Our target is a protein from the Neocallimastigaceae, a family of anaerobic fungi, that contains a glycogen-binding domain of the kind found in AMP-activated protein kinase. The site is a patch of strands and neighbouring loops, and against it we have an 84-residue minibinder that presents two helices.

Here is the target: MTKQQNKNLQPVLFRWKFGGKKVFLTGTFDNWQVSVPMMLDPEAPEEHIATLYLDRSKTHEFKFIVDGTWRLSADFETCDDHSGNFNNVLYPLPPQLLQHRFSHSKMNYAIPNRR

And here is the starting binder: MDPVEEFEDVFLELASEYLDDPEILAALAYAQYFFMVAKYYSKKSEEKRKKRDEKIELIVELLKSSKDKEEYIKQLKNVPEILE

Co-folded model of the target and the binder:
Amino acid sequence: MTKQQNKNLQPVLFRWKFGGKKVFLTGTFDNWQVSVPMMLDPEAPEEHIATLYLDRSKTHEFKFIVDGTWRLSADFETCDDHSGNFNNVLYPLPPQLLQHRFSHSKMNYAIPNRR
Amino acid sequence: MDPVEEFEDVFLELASEYLDDPEILAALAYAQYFFMVAKYYSKKSEEKRKKRDEKIELIVELLKSSKDKEEYIKQLKNVPEILE
């Protein structure tokens, strides 16, 4: 069972390109506890990044906290949070992509619409 | 084997054990960022790459020796200092 869950865990690179000094990432993966700091990309020093390993067979909803303000990224899809607000969302990867192992060590990440 | 690749394998095994823990998730994201920074600054020199790889091998050994969540988090948070 653990090996099956490990096959679905894939690196996801999150990027915030819309300004701010202190940026955090939070979502279903950290139970909305605002736990994930985002840090400046050395190759794009005005952009904040974080890499998480997420089960890409599941939907993940998230938001960014930019200098204490909750925000959505225009670079990711959005969905209704069932409380009258919206979240960013990553939908599950199709089965053929779930079997492909993306690798942080090779800078190869499983995020849609990112090249 | 590339030590960065070895760390990723160890990391994935440990991450699957603590998937729902926000503190572990944050520490892992932090460590992953500094591996990327170290790779970026070492890509132009084989000598720097070898030194980076030796430091990563040390980090892997420290993580494998960790006995509980608290020790694992402490080792992950030390990654930037070891890589510097």

Every structure here is modelled, and every outcome comes from a computed assessment of the interface, with nothing measured. Each variant is built on the best design so far and compared with it. The residues we change are always the binder's, and the partners they touch are the target's.

## Variant 1

We begin with Y33A+M36L, in the second helix. Tyr33 rests on the target's Met39 and Ile49 and hydrogen-bonds to the backbone of Leu40, while Met36 touches Ile49 and His104.

The computed result is strongly negative for binding, and no reliable pose emerges. Alanine gives up both a ring and a hydroxyl, a plausible cost, though leucine may contribute too. We keep the starting design.

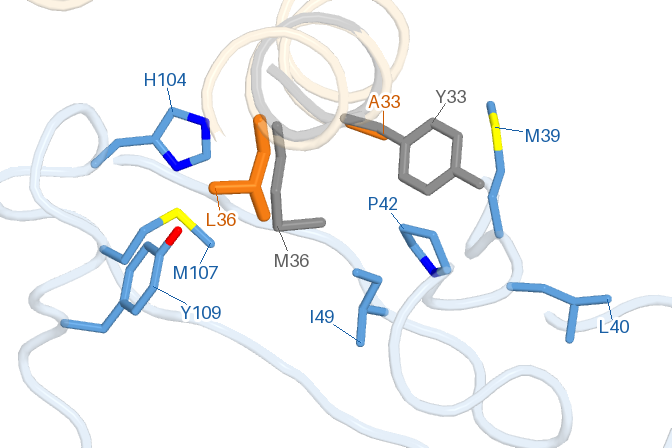
Y33A+M36L overlaid on the earlier pose near Met39, Ile49 and His104, with old side chains gray, new ones orange and target residues blue. In every panel, a dashed line is a polar contact in that particular model; the text goes by what most predictions agree on, which may be fewer bonds.

## Variant 2

Next comes E8T+D9S+P22I. In the first helix, Glu8 hydrogen-bonds to the target's Tyr53, Ser103, His104 and Ser105, and Asp9 pairs with Arg101. In the second, Pro22 touches Asp30 and Gln33.

This variant is predicted to bind far less strongly, with no dependable placement. Removing two neighbouring acids together may weaken the polar contacts, but we cannot single out one change.

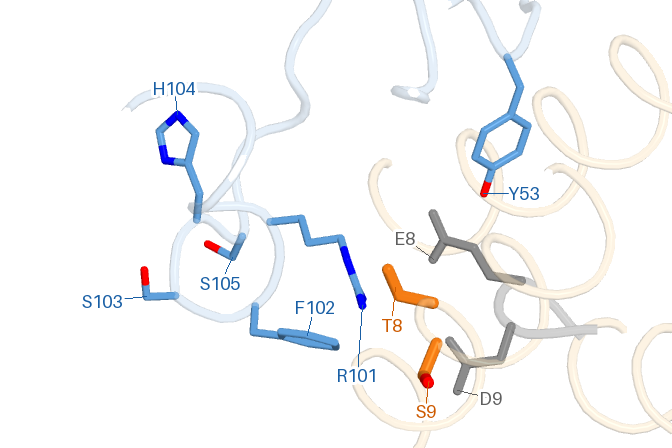
E8T and D9S beside the target's Tyr53, Arg101 and His104.

## Variant 3

Y30E+K39E puts two acids on the second helix. Tyr30 lies against the target's Met39, and Lys39 hydrogen-bonds to the backbone of Ser105.

The model points to a probable large impairment and cannot settle on a pose. Glutamate is a poor partner for methionine and cannot donate a hydrogen bond as lysine does, so either change could be responsible.

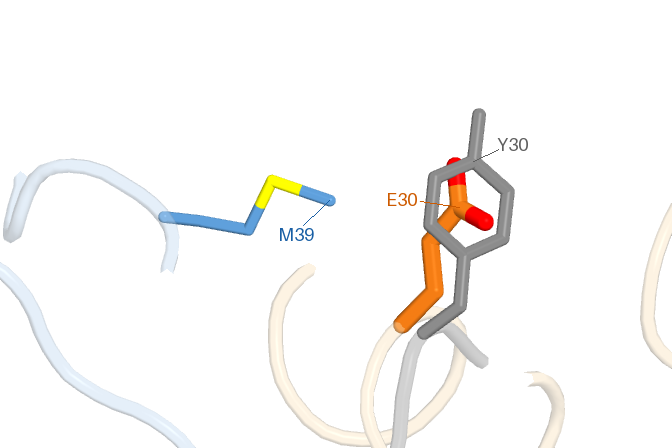
Y30E beside the target's Met39.

## Variant 4

Now take E8V+Y30H+Q32M. Besides Glu8's hydrogen bonds and Tyr30's contact with Met39, this involves Gln32, which touches the target's Thr51, Tyr53 and His104 and hydrogen-bonds to the last two.

The prediction is very unfavorable, and the binder's position becomes uncertain. Methionine cannot reproduce glutamine's side-chain hydrogen bonding, which is one possible cause among three changes.

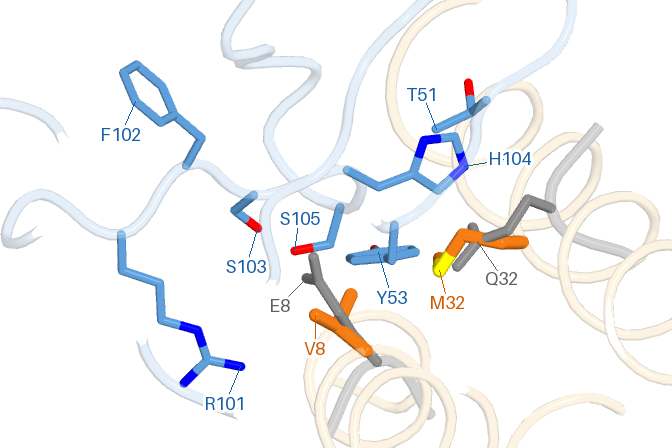
E8V and Q32M overlaid on the earlier pose, near the target's Thr51, Tyr53 and His104.

## Variant 5

In E17K+M36R, Glu17 has no lasting partner, and Met36 sits against the target's Ile49 and His104.

For this binder, the pair is predicted to be binding-neutral. Neither new side chain holds a steady contact. The binder's Ala15 and Leu28 pick up Tyr53, and Tyr30 reaches Pro37, while Val4 leaves Ser105 and Glu8 loses two hydrogen bonds. Gains and losses may cancel, and the starting design stays.

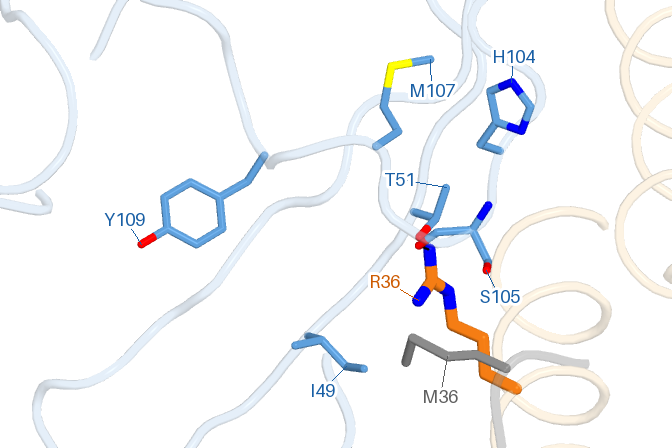
M36R near the target's Ile49, Thr51 and His104.

## Variant 6

With L19F+Q32N+Y33I we change Leu19, a loop residue touching the target's Leu9, along with Gln32 by Tyr53 and Tyr33 on Met39 and Ile49.

Predicted affinity falls sharply, leaving no trustworthy pose. Asparagine has a shorter reach than glutamine, and isoleucine has no hydroxyl, so two hydrogen bonds may be lost at once.

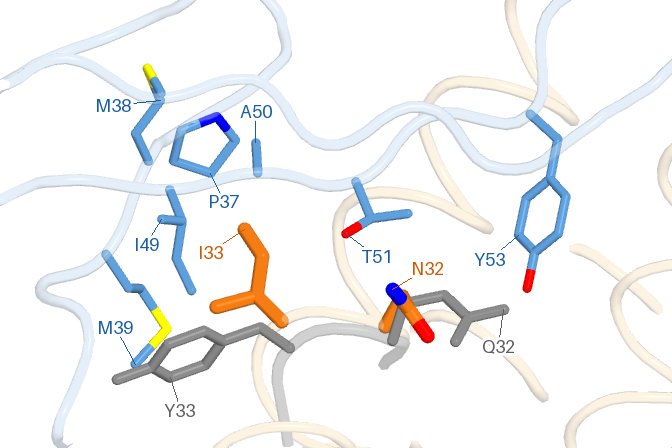
Q32N and Y33I near the target's Met39, Ile49, Thr51 and Tyr53.

## Variant 7

P22L+Q32V replaces the proline next to the target's Asp30 and Gln33, and the glutamine bonded to Tyr53.

The calculation comes out heavily negative for binding, without a clear docking position. Valine is short, nonpolar and a poor helix former. Suspicion grows around position 32, although leucine's part is unresolved.

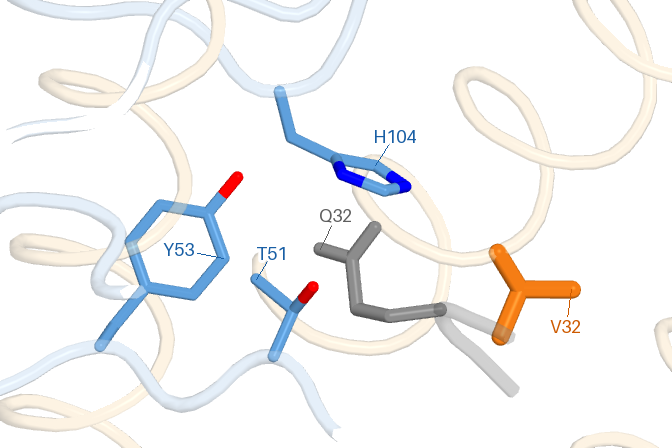
Q32V overlaid on the earlier pose, beside the target's Thr51, Tyr53 and His104.

## Variant 8

Consider P22L+M36V+V37Y. Pro22 meets the target's Asp30 and Gln33, Met36 meets Ile49 and His104, and Val37 rests on Pro42.

We expect much weaker binding here, and the model finds no convincing arrangement. Tyrosine may be too bulky beside Pro42, or valine too short at 36, but we have no contacts to decide by.

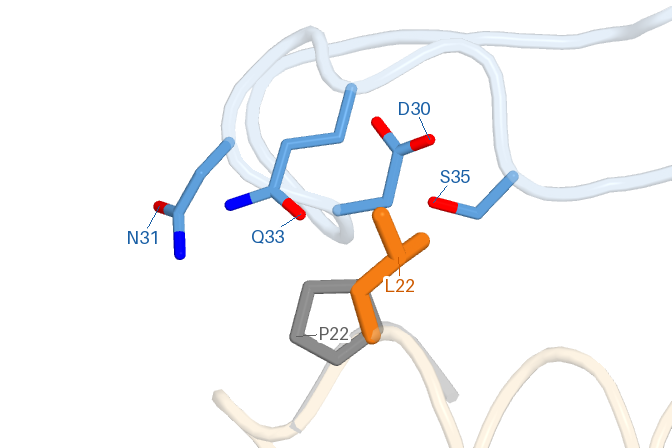
P22L overlaid on the earlier pose, near the target's Asp30, Asn31 and Gln33.

## Variant 9

Next is L12E+S16T+Y33K. Leu12 leans on the target's Tyr53, Ser16 hydrogen-bonds to Asn6, and Tyr33 covers Met39 and Ile49.

A severe impairment is predicted, with the pose unresolved. Two charges now stand where hydrophobic side chains met the target, and burying them would probably be costly.

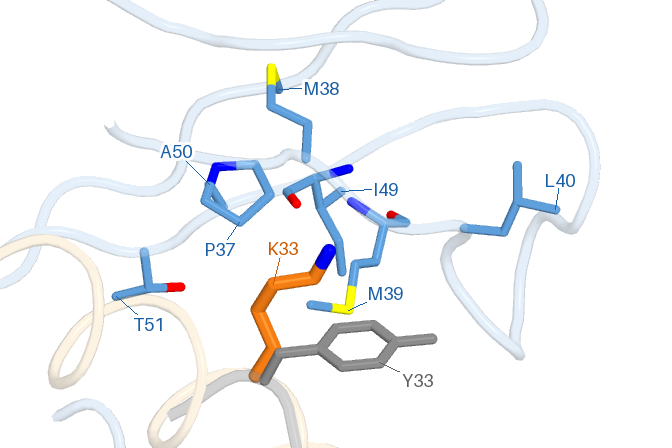
Y33K overlaid on the earlier pose, near the target's Met39, Leu40 and Ile49.

## Variant 10

F11Y+L19F adds a hydroxyl to Phe11, which touches the target's Tyr53, and enlarges Leu19, which touches Leu9.

The modelled effect is highly unfavorable, and no pose is well supported. Both side chains grow, so crowding is conceivable, but the contacts offer no explanation.

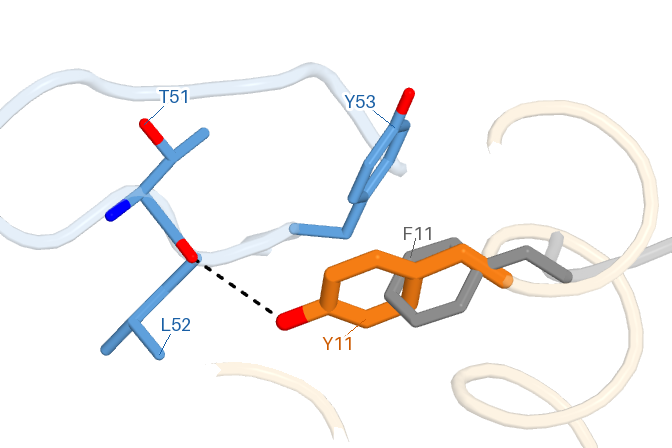
F11Y beside the target's Thr51, Leu52 and Tyr53.

## Variant 11

Now for E8T+F11G+L25R. Glu8 bonds to Tyr53 and the target's loop around His104, Phe11 touches Tyr53, and Leu25 nestles against Phe29, Asp30 and Leu52.

Together these changes are predicted to leave binding about level. The binder shifts: Thr8 meets Pro11, and Gly11 only grazes Tyr53. Arg25 keeps Phe29 and Leu52 and adds a hydrogen bond to Phe29's backbone. The binder's Ala15 and Leu28 gain Tyr53, while Asp9 loses its salt bridge.

The new contacts may compensate, so Glu8 and Phe11 seem dispensable in this pose. We still keep the starting design.

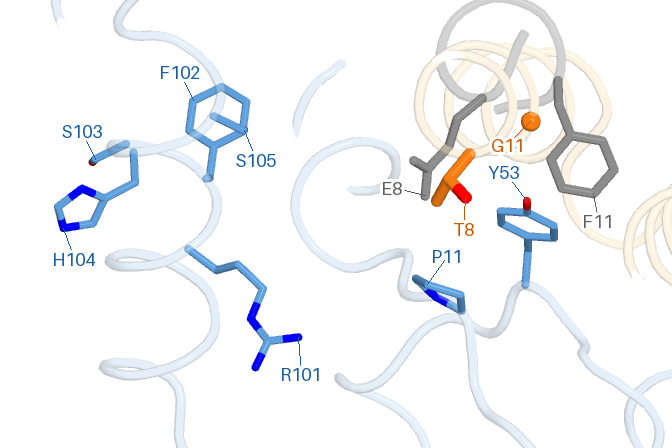
E8T and F11G near the target's Pro11, Tyr53 and His104.

## Variant 12

In F11Y+A29E+Y33F, Phe11 contacts the target's Tyr53, Ala29 just brushes Val36, Thr51 and Leu52, and Tyr33 bonds to the backbone of Leu40.

Computed affinity drops steeply, and the placement is unreliable. Glutamate may not fit the largely nonpolar space at 29, and phenylalanine cannot make Tyr33's hydrogen bond. F11Y has also appeared in a large loss before.

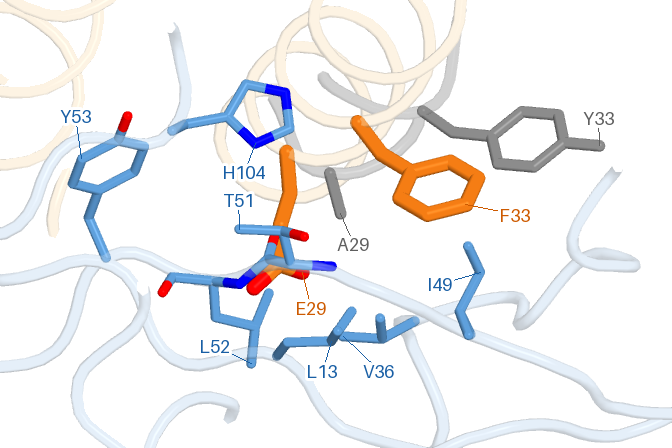
A29E and Y33F overlaid on the earlier pose, near the target's Val36, Ile49, Thr51 and Leu52.

## Variant 13

E8D+Y33Q shortens the acid by the target's His104 loop and replaces the ring on Met39 and Ile49.

The computed outcome is deeply negative for binding, again with no settled pose. Since Glu8 could be replaced in variant 11, the lost ring is the likelier cause, though that remains an inference.

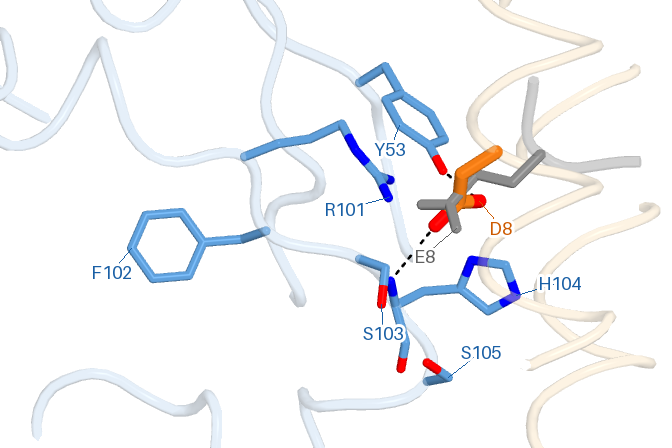
E8D beside the target's Tyr53, Ser103, His104 and Ser105.

## Variant 14

V4Y+L12F brings two rings into the first helix, where Val4 touches the target's Ser105 and Leu12 touches Tyr53.

The variant is predicted to bind much more weakly, and the model cannot place it with confidence. Either ring might crowd the interface.

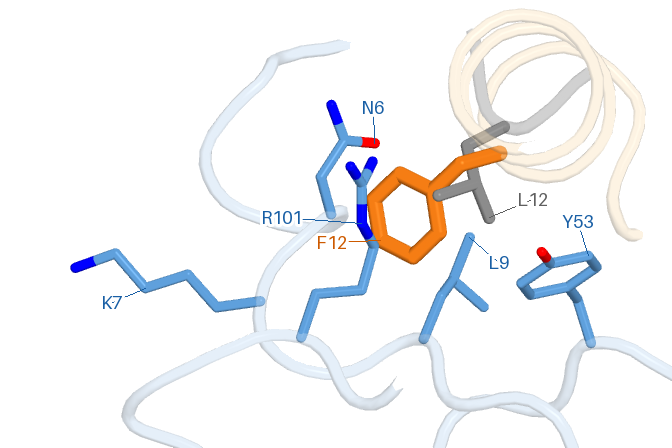
L12F near the target's Asn6, Leu9 and Tyr53.

## Variant 15

S16I+P22I replaces the serine bonded to the target's Asn6 and the proline against Asp30 and Gln33.

The model indicates a probable large improvement. Ile16 lies against Gln5, Asn6 and Leu9, and Ile22 keeps Asp30. The binder's Ala15 gains Leu9 and Tyr53. Glu8 gives up Tyr53 but adds a hydrogen bond to His104, and Val4 leaves Ser105.

Extra hydrophobic contact around Leu9 plausibly outweighs the serine's hydrogen bond. Neither change was tried alone, and P22I also appeared in variant 2's loss, so the credit belongs to the pair. We carry both forward.

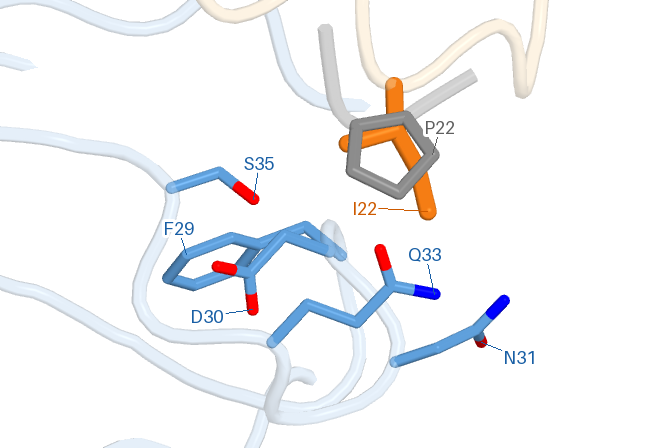
P22I near the target's Asp30, Asn31 and Gln33.

## Variant 16

Onto that design go F11L+E17K+M36R. Phe11 touches the target's Tyr53, Glu17 has no steady partner, and Met36 now meets Pro42 and Ile49.

The predicted effect is favorable. Leu11 keeps Tyr53, and Lys17 still holds no contact. Arg36 stays on Ile49 and forms a salt bridge with Asp41, despite the like charge of the target's Arg15 nearby. A few first-helix contacts disappear, including Ile16's with Gln5.

The salt bridge is an appealing explanation. But E17K+M36R was neutral in variant 5, so the gain may depend on Leu11 or the two isoleucines. All three changes are kept.

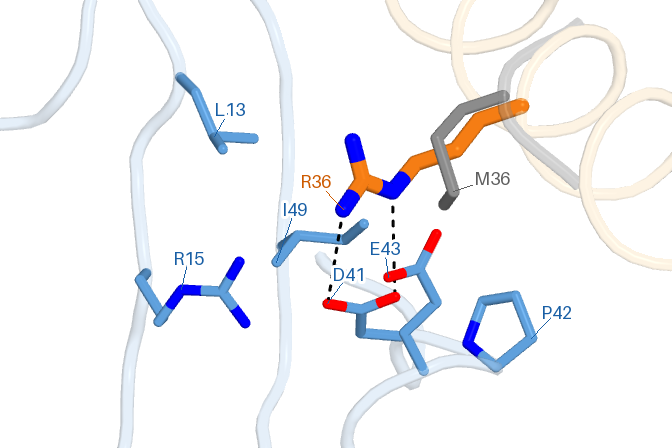
M36R among the target's Arg15, Asp41 and Ile49.

## What the target wants

The best design overall carries F11L+S16I+E17K+P22I+M36R. It has a confidently modelled interface and is predicted to bind far better than the start.

Its sequence is: MDPVEEFEDVLLELAIKYLDDIEILAALAYAQYFFRVAKYYSKKSEEKRKKRDEKIELIVELLKSSKDKEEYIKQLKNVPEILE

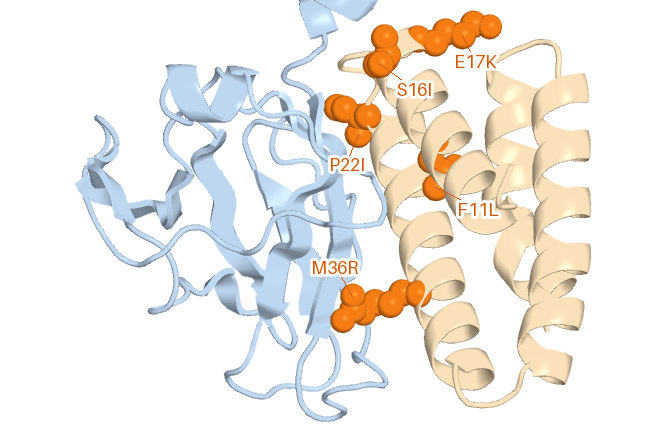
The final complex, with the target pale blue, the binder pale orange and the side chains that differ from the start as orange spheres.

The predictions favor hydrophobic cover for the target's Leu9 and Tyr53, supplied by the binder's Leu11, Leu12, Ala15, Ile16, Leu19 and Leu28. Along the second helix, Ile22 sits by Asp30 and Asn31, Leu25 meets Phe29 and Leu52, Phe34 covers Met39, and Val37 and Tyr40 rest on Pro42.

They also favor keeping the binder's Gln32 and Tyr33, which combine packing with hydrogen bonds to Tyr53 and the Leu40 backbone. Every variant replacing either fared far worse, though always alongside other changes. At 36, arginine offers both a long chain for Ile49 and a charge for Asp41, in the right setting. Positions 8, 11 and 25 show some latitude when the pose can shift.

With the same caution about combined changes, the predictions argue against larger aromatics at 4, 11, 12, 19 and 37, and against acids at 12, 29, 30 and 39. What they favor is a snug, mostly nonpolar face with a few well-placed polar groups.